Client: The target is LptA, the lipopolysaccharide export system protein of Halomonas anticariensis.

Target sequence: MTRLFRSPSKPRFPSGLLMAGMLATLAALPVQALESDANAPIEVTADRLDLDEHAGTAIYTGDVDIQQGSMQLTGERVEILRNDAGEVTRITATGDRAYIEQRPAPDEPIVRGWGRKIIYHAAERRVELINQAELHQAHDTFDGGYVQYYLDSRTVQARSDVEGQERQRVRMTLNPEQE

Starting nanobody, numbered sequentially like the target: QVQLVESGGGLVQAGGSLRLSCAASGRTFSIVIMGWFRQAQGKEREFVATIIWSDDPLYYTNSVKGRFTISRDDATNTVYLQMNSLKPEDTAIYYCAAITRRSGIRPRDEDDYDYWGQGTQVTVSS

Modelled complex:
Amino acid sequence: MTRLFRSPSKPRFPSGLLMAGMLATLAALPVQALESDANAPIEVTADRLDLDEHAGTAIYTGDVDIQQGSMQLTGERVEILRNDAGEVTRITATGDRAYIEQRPAPDEPIVRGWGRKIIYHAAERRVELINQAELHQAHDTFDGGYVQYYLDSRTVQARSDVEGQERQRVRMTLNPEQE
Amino acid sequence: QVQLVESGGGLVQAGGSLRLSCAASGRTFSIVIMGWFRQAQGKEREFVATIIWSDDPLYYTNSVKGRFTISRDDATNTVYLQMNSLKPEDTAIYYCAAITRRSGIRPRDEDDYDYWGQGTQVTVSS
């Protein structure tokens, strides 16, 4: 299987650099030619890698930095889970704090999240921020012990209950005059 | 045992392209990671790129990002390094290497690689 998280039925485009490109005949294709973050190559920086045969997972440790398209995830330890088709289904990061950013759509601002544990569920495009959680969405901020965010619906749920000794009360700042 | 044989090196003008191949044979099912390293005259061997044998590319060294692509062909047990926009600074002997261990792997550390090819010379003229 050729690598690159291939979309099935897409025509291969030797990404022609159209030096003399004159005809606008293909302008109707650009929207469908863009790849999602899930189809972008994953680039990883870490000190150590462990592959868990029983779980089918890759575990990265040591100042981990993962980039896939617009998504960047950092932490002390990151676990990537793939399904049988090789698609990423879940990414779990831990640290003091772990950090994620991602652009929900091409023309939207980057959403940024922090937590001592972050779980990204790729199929749902859902992010869980756990313990010392903080979410920045445009000009709105949400703080709490647990925050989850759905990228597509832009739904935020936050609560104070966190396993541990200190309750982290929910706080949010909303700016109704922003776009 | 795993044997690795590189090919595809040669002389090319700056701005040109080459594709290196690394054919693996023997107990290829035991390979976990394949990597490319290079050694220029008078310098230490340096990491270039790695790929998990069953997955996508992991790492590229910064000086080759956007110009080099590591890839794999399962049918032939071959890993490729496509090198575009070559510069004189890319002149080196290029080595293919493999890791057969599944834990405690440092993919950019040459000391973690268990098997090595003989190397293929790439020369980029200005």

Consultant: All structures and changes in binding discussed here are computed predictions, with no measurement to confirm them.

Client: The first step is G104->K, in the binder's CDR3. What happens?

Consultant: The starting design has no reliable pose, so G104 has no known partners. The edit is predicted to be deleterious. The lysine variant cannot be placed reliably either, leaving the cause unclear, and glycine stays.

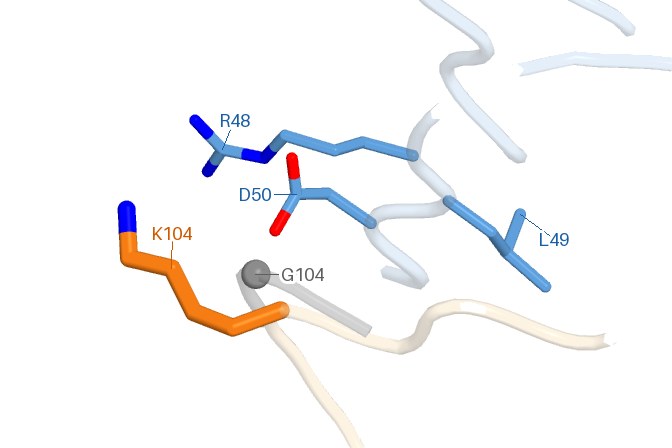
G104->K near target R48, L49 and D50, with the old side chain gray, the new one orange and target residues blue. In every panel, a dashed line is a polar contact in that particular model; the discussion ignores those that don't recur across predictions.

Client: What about D55->L/R102->Y, in CDR2 and CDR3?

Consultant: Neither original residue has contacts we can trust. The pair is predicted to be beneficial and becomes the best design so far. A credible pose emerges, with L55 against target R82 and G86. Y102 lies against target L51 and E53, hydrogen-bonds to E53 and pairs its backbone with that of L51. Trading charges for side chains that pack well may help, though neither edit can take the credit alone.

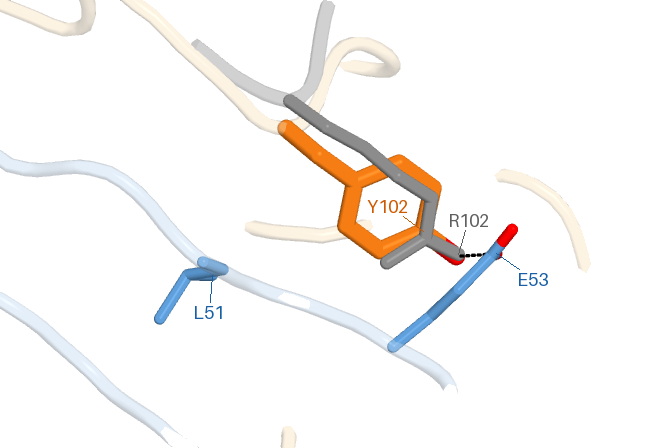
R102->Y beside target L51 and E53.

Client: Building on that, how does I52->K/R108->Q do?

Consultant: In CDR2, I52 rests on target L49 and L51, while R108 in CDR3 forms a salt bridge with target D47. The prediction is strongly deleterious, so both edits are dropped. The pose becomes uncertain. A positive charge beside the leucines, the missing salt bridge, or both could be responsible.

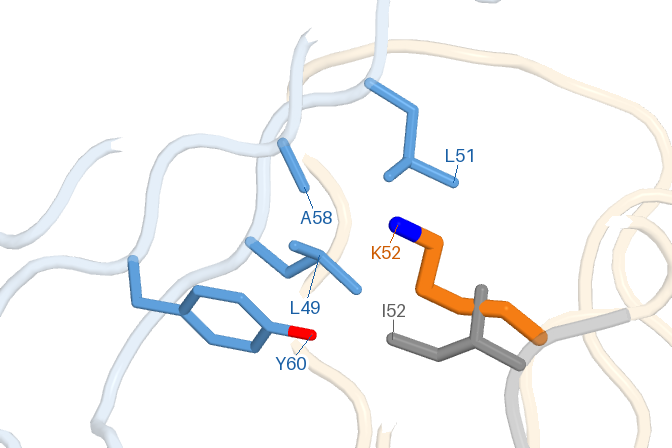
I52->K among target L49, L51, A58 and Y60.

Client: And L55->F/L58->F, both in CDR2?

Consultant: L55 contacts target R82 and G86. L58 leans on target P41 and makes backbone hydrogen bonds with I42 and V44. Together the edits are predicted to be neutral and are not kept. The pose shifts: F55 meets target G56 and R82, F58 retains the leucine's contacts, and binder R108 hydrogen-bonds to the backbone of target A46. The rings apparently fit without adding much.

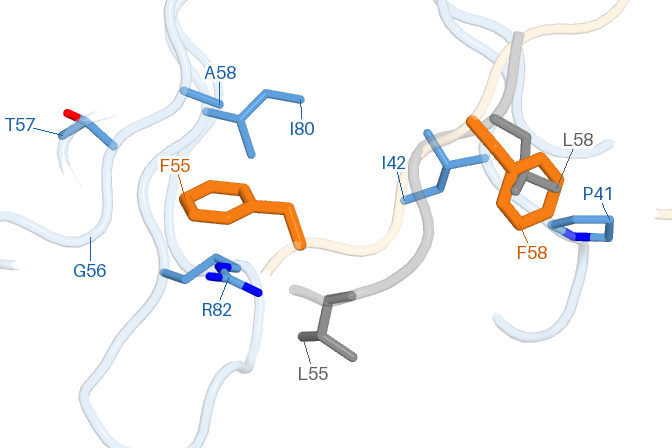
L55->F/L58->F with target P41, I42, G56, T57, A58, I80 and R82.

Client: What does S54->F do in the same loop?

Consultant: S54 only grazes target R82. This edit is predicted to be deleterious, and serine stays. No dependable pose remains. Perhaps the loop, as it stands, cannot seat a large ring, but the contacts do not settle that.

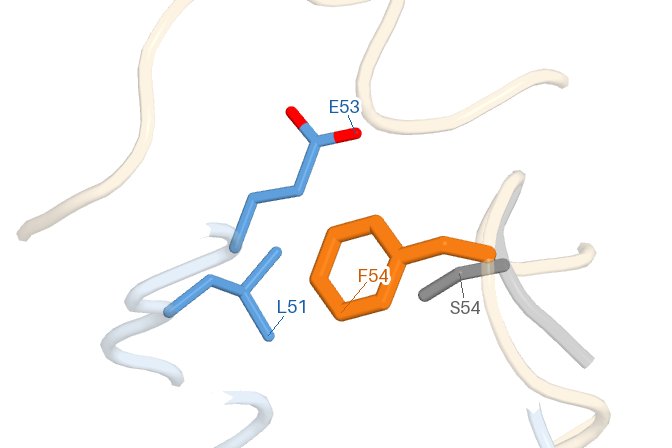
S54->F with target L51 and E53.

Client: How about L58->T?

Consultant: L58 has its contact with target P41 and its backbone bonds to I42 and V44. Threonine is predicted to be neutral, so the best design so far stands. In a shifted pose, T58 keeps the backbone pairing, loses P41 and adds a hydrogen bond to the I42 backbone. This looks like the joining of strand edges, which depends mostly on the main chain.

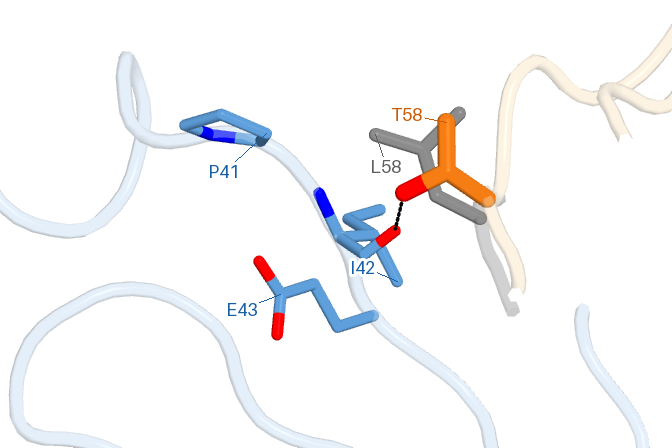
L58->T beside target P41, I42 and E43.

Client: What comes of I33->W/R108->T?

Consultant: I33, in CDR1, brushes target L49, and R108 pairs with target D47. The combination is predicted to be highly deleterious and is discarded. The variant has no trustworthy placement. Tryptophan may crowd the interface, and threonine cannot form the salt bridge. Both edits to R108 have come with a companion, so its own importance is unresolved.

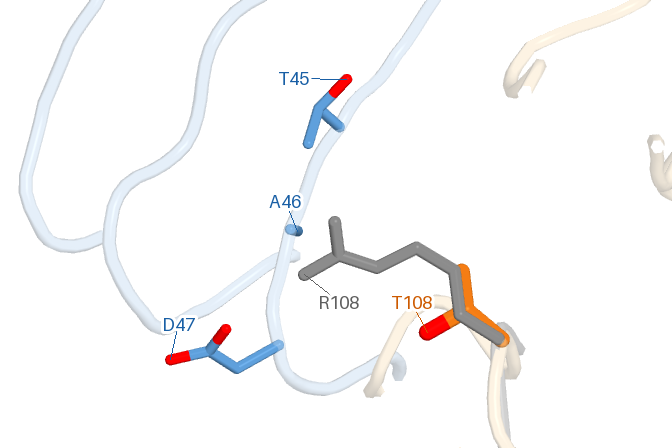
R108->T near target T45, A46 and D47, with the variant laid onto the earlier design's pose.

Client: What if the edit is I52->E alone?

Consultant: I52 sits against target L49 and L51. In this design, glutamate is predicted to be deleterious, and isoleucine is retained. The pose is no longer reliable. Burying a charge near leucines is costly unless it finds a polar partner, and this loop arrangement may not offer one.

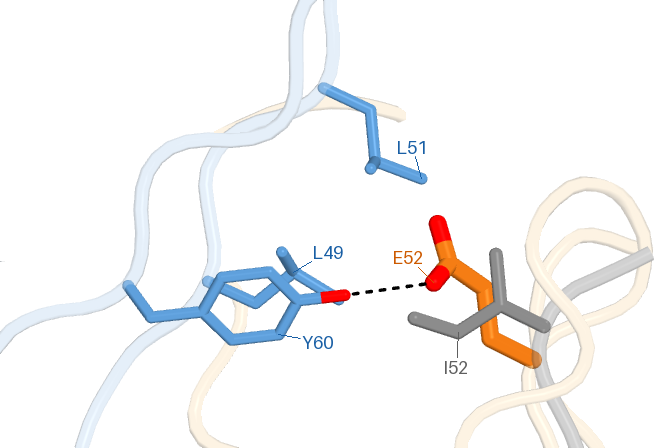
I52->E near target L49, L51 and Y60.

Client: Turning to CDR3, what about I105->K?

Consultant: I105 holds target L49 through both backbone hydrogen bonding and side-chain packing. A strongly deleterious effect is predicted, and the edit is left behind. The model cannot place the variant with confidence. Lysine could still pair its backbone, so the likely problem is replacing a branched, nonpolar side chain with a flexible, charged one.

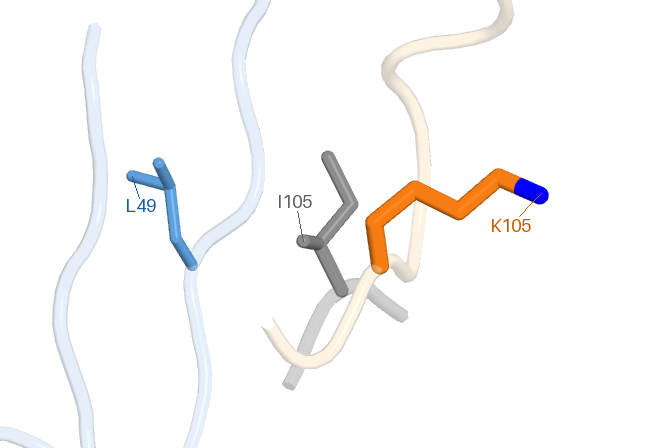
I105->K beside target L49.

Client: And I105->P?

Consultant: The same isoleucine contacts with target L49 are at stake. Proline is predicted to be deleterious, so I105 stays. Again there is no reliable pose. Proline is nonpolar, but it lacks the backbone NH used in strand pairing and probably cannot cover L49 as isoleucine does.

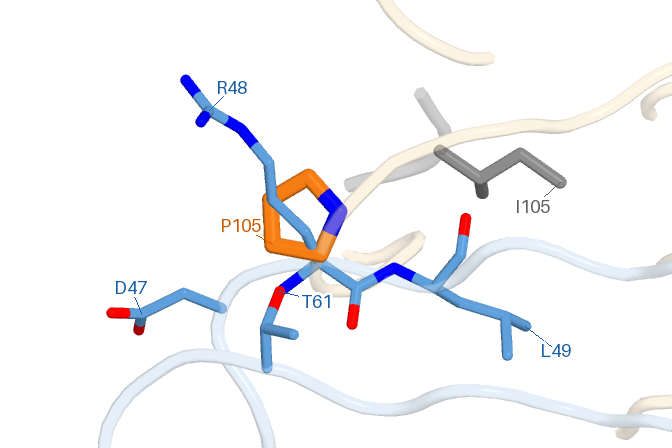
I105->P near target D47, R48, L49 and T61, with the variant laid onto the earlier design's pose.

Client: How does V32->N/I52->F fare?

Consultant: V32, in CDR1, lightly contacts target L51, and I52 lies on L49 and L51. These edits are predicted to be severely deleterious, and neither is adopted. The binder's position becomes uncertain. Asparagine brings polarity to a greasy patch and phenylalanine adds bulk, but their effects cannot be separated.

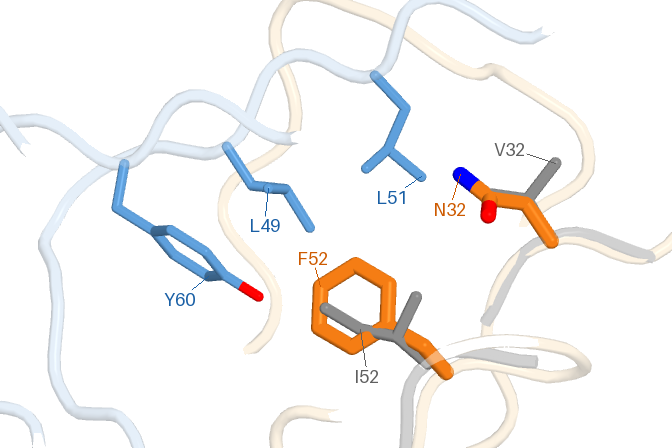
V32->N/I52->F near target L49, L51 and Y60, with the variant laid onto the earlier design's pose.

Client: What happens with P57->G, in CDR2?

Consultant: P57 makes only glancing contact with target I42, V44, Y60 and R82. Glycine is predicted to be beneficial and joins D55->L/R102->Y in the best design so far. G57 still skims I42, V44 and Y60, but the pose shifts and binder D56 gains a salt bridge to target R82. Removing the rigid proline plausibly lets the loop settle differently.

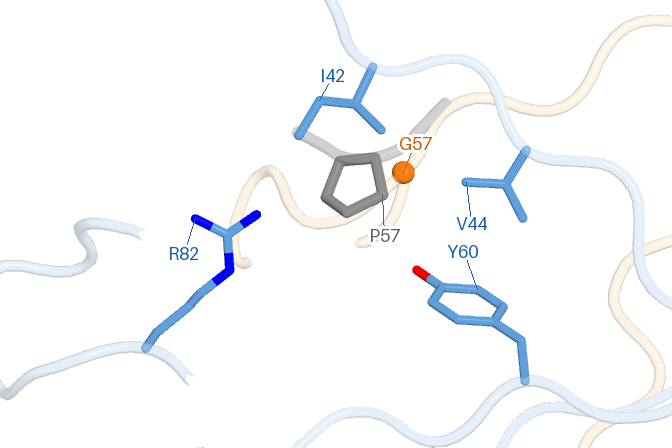
P57->G with target I42, V44, Y60 and R82.

Client: With that glycine in place, what does I52->E do?

Consultant: I52 now rests against target L49 and Y60. This time the edit is predicted to be strongly beneficial, and it is carried forward. E52 keeps both contacts and hydrogen-bonds to target Y60. The gain comes even though binder D56 loses its salt bridge and binder Y59 leaves target T45 and Y60. Only P57->G distinguishes this from the earlier attempt, so the altered loop probably lets the carboxylate reach a polar partner.

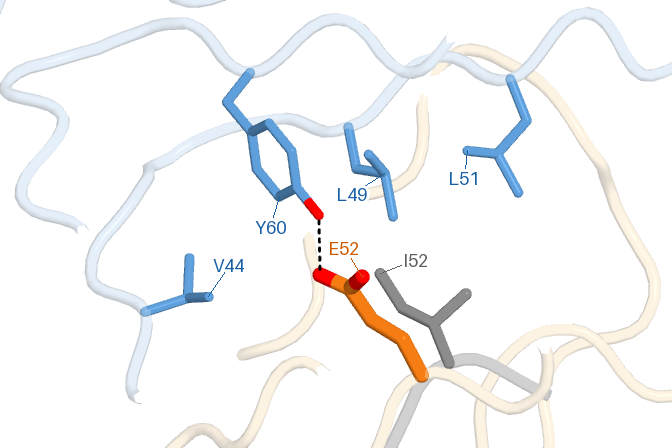
I52->E among target V44, L49, L51 and Y60.

Client: And L58->T on this new background?

Consultant: L58 lies against target I42 and pairs its backbone with I42 and V44. The predicted effect is neutral once more, and leucine remains. T58 preserves the pairing and exchanges the packing for a hydrogen bond to the I42 backbone, apparently an even trade.

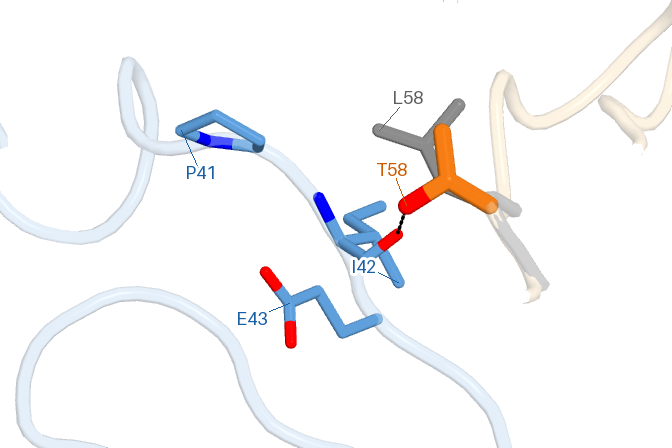
L58->T next to target P41, I42 and E43.

Client: What about P107->K, in CDR3?

Consultant: P107 just reaches target D47, R48 and L49. Lysine is predicted to be markedly deleterious, so proline is kept. No convincing pose survives. Such light contacts hardly explain so large a drop. Proline may hold CDR3 in shape, or lysine may sit poorly near target R48.

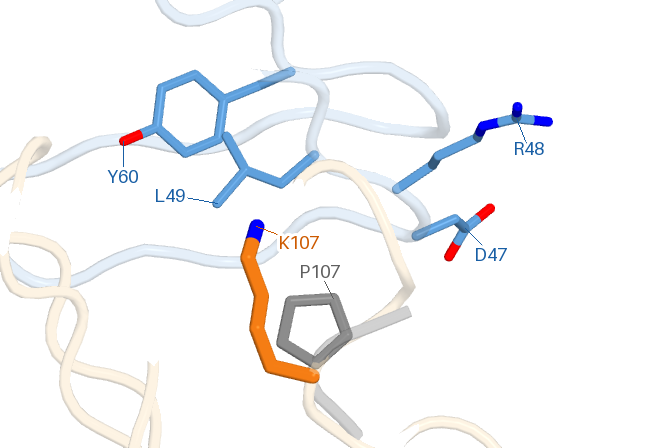
P107->K near target D47, R48, L49 and Y60, with the variant laid onto the earlier design's pose.

Client: How does S54->F behave alongside E52 and G57?

Consultant: S54 still has only a faint contact with target R82. Here phenylalanine is predicted to be beneficial, and it enters the best design so far. F54 nestles among target L51, G56, T57, A58, I80 and R82, and its backbone hydrogen-bonds to R82. Binder V32 now packs against target L51, L55 trades target R82 for Y60, and Y102 loses its hydrogen bond to target E53. The two intervening CDR2 edits seem to position the ring to fill a largely nonpolar hollow.

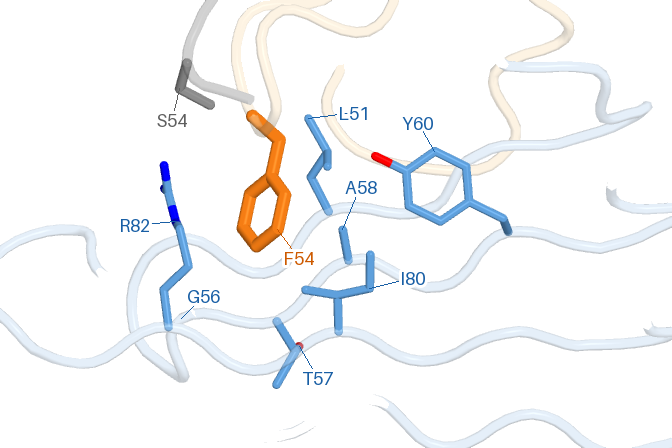
S54->F among target L51, G56, T57, A58, Y60, I80 and R82.

Client: And L58->W?

Consultant: At this point L58 contributes only its backbone bonds to target I42 and V44. Tryptophan is predicted to be strongly deleterious and is not kept. Yet W58 retains those bonds and contacts target P41, binder K65 gains a salt bridge to target E43, and Y102 recovers its bond to E53. The contacts do not explain the result, though the very large ring might strain the fit.

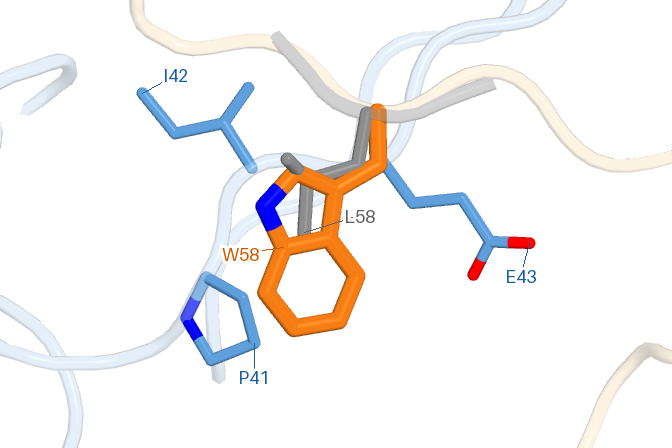
L58->W beside target P41, I42 and E43.

Client: Which design is best overall?

Consultant: The one carrying I52->E/S54->F/D55->L/P57->G/R102->Y. It is predicted to bind far better than the start, with a confidently modelled interface.

Final sequence: QVQLVESGGGLVQAGGSLRLSCAASGRTFSIVIMGWFRQAQGKEREFVATIEWFLDGLYYTNSVKGRFTISRDDATNTVYLQMNSLKPEDTAIYYCAAITRYSGIRPRDEDDYDYWGQGTQVTVSS

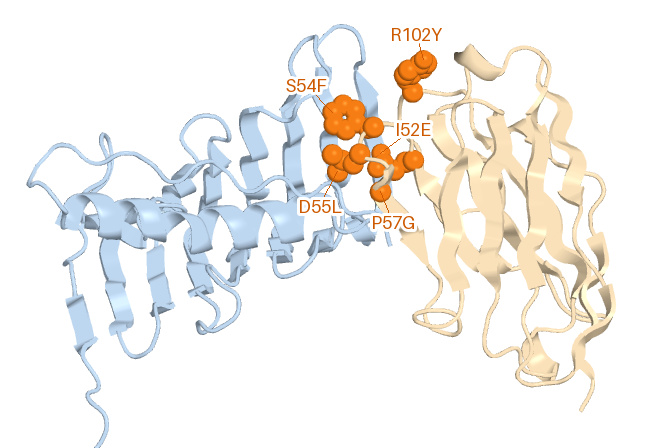
The whole final complex, with the target pale blue, the binder pale orange and side chains that differ from the start as orange spheres.

Client: So what does this target want from a binder?

Consultant: The predictions favor backbone pairing along the target's strands. Binder L58 pairs with target I42 and V44, while binder Y59 and Y60 lie against V44 and E43. In CDR3, I105 pairs with target L49, Y102 with L51, and the G104 backbone bonds to D50. Position 58 accepts leucine or threonine, whereas 105 favors its branched, nonpolar isoleucine.

They also favor nonpolar cover, with binder V32 and Y102 on target L51, L55 on target Y60 and I80, and an aromatic ring at 54 between target L51 and I80. Glutamate at 52 supplies a hydrogen bond to target Y60. Context matters, since E52 helps only once glycine occupies 57, and F54 only once both are present.

The predictions argue against lysine at binder 104, 105 or 107, proline at 105 and tryptophan at 58. Edits at 32, 33 and 108, and lysine or phenylalanine at 52, fare badly but appear only in pairs, so the case against each is less certain.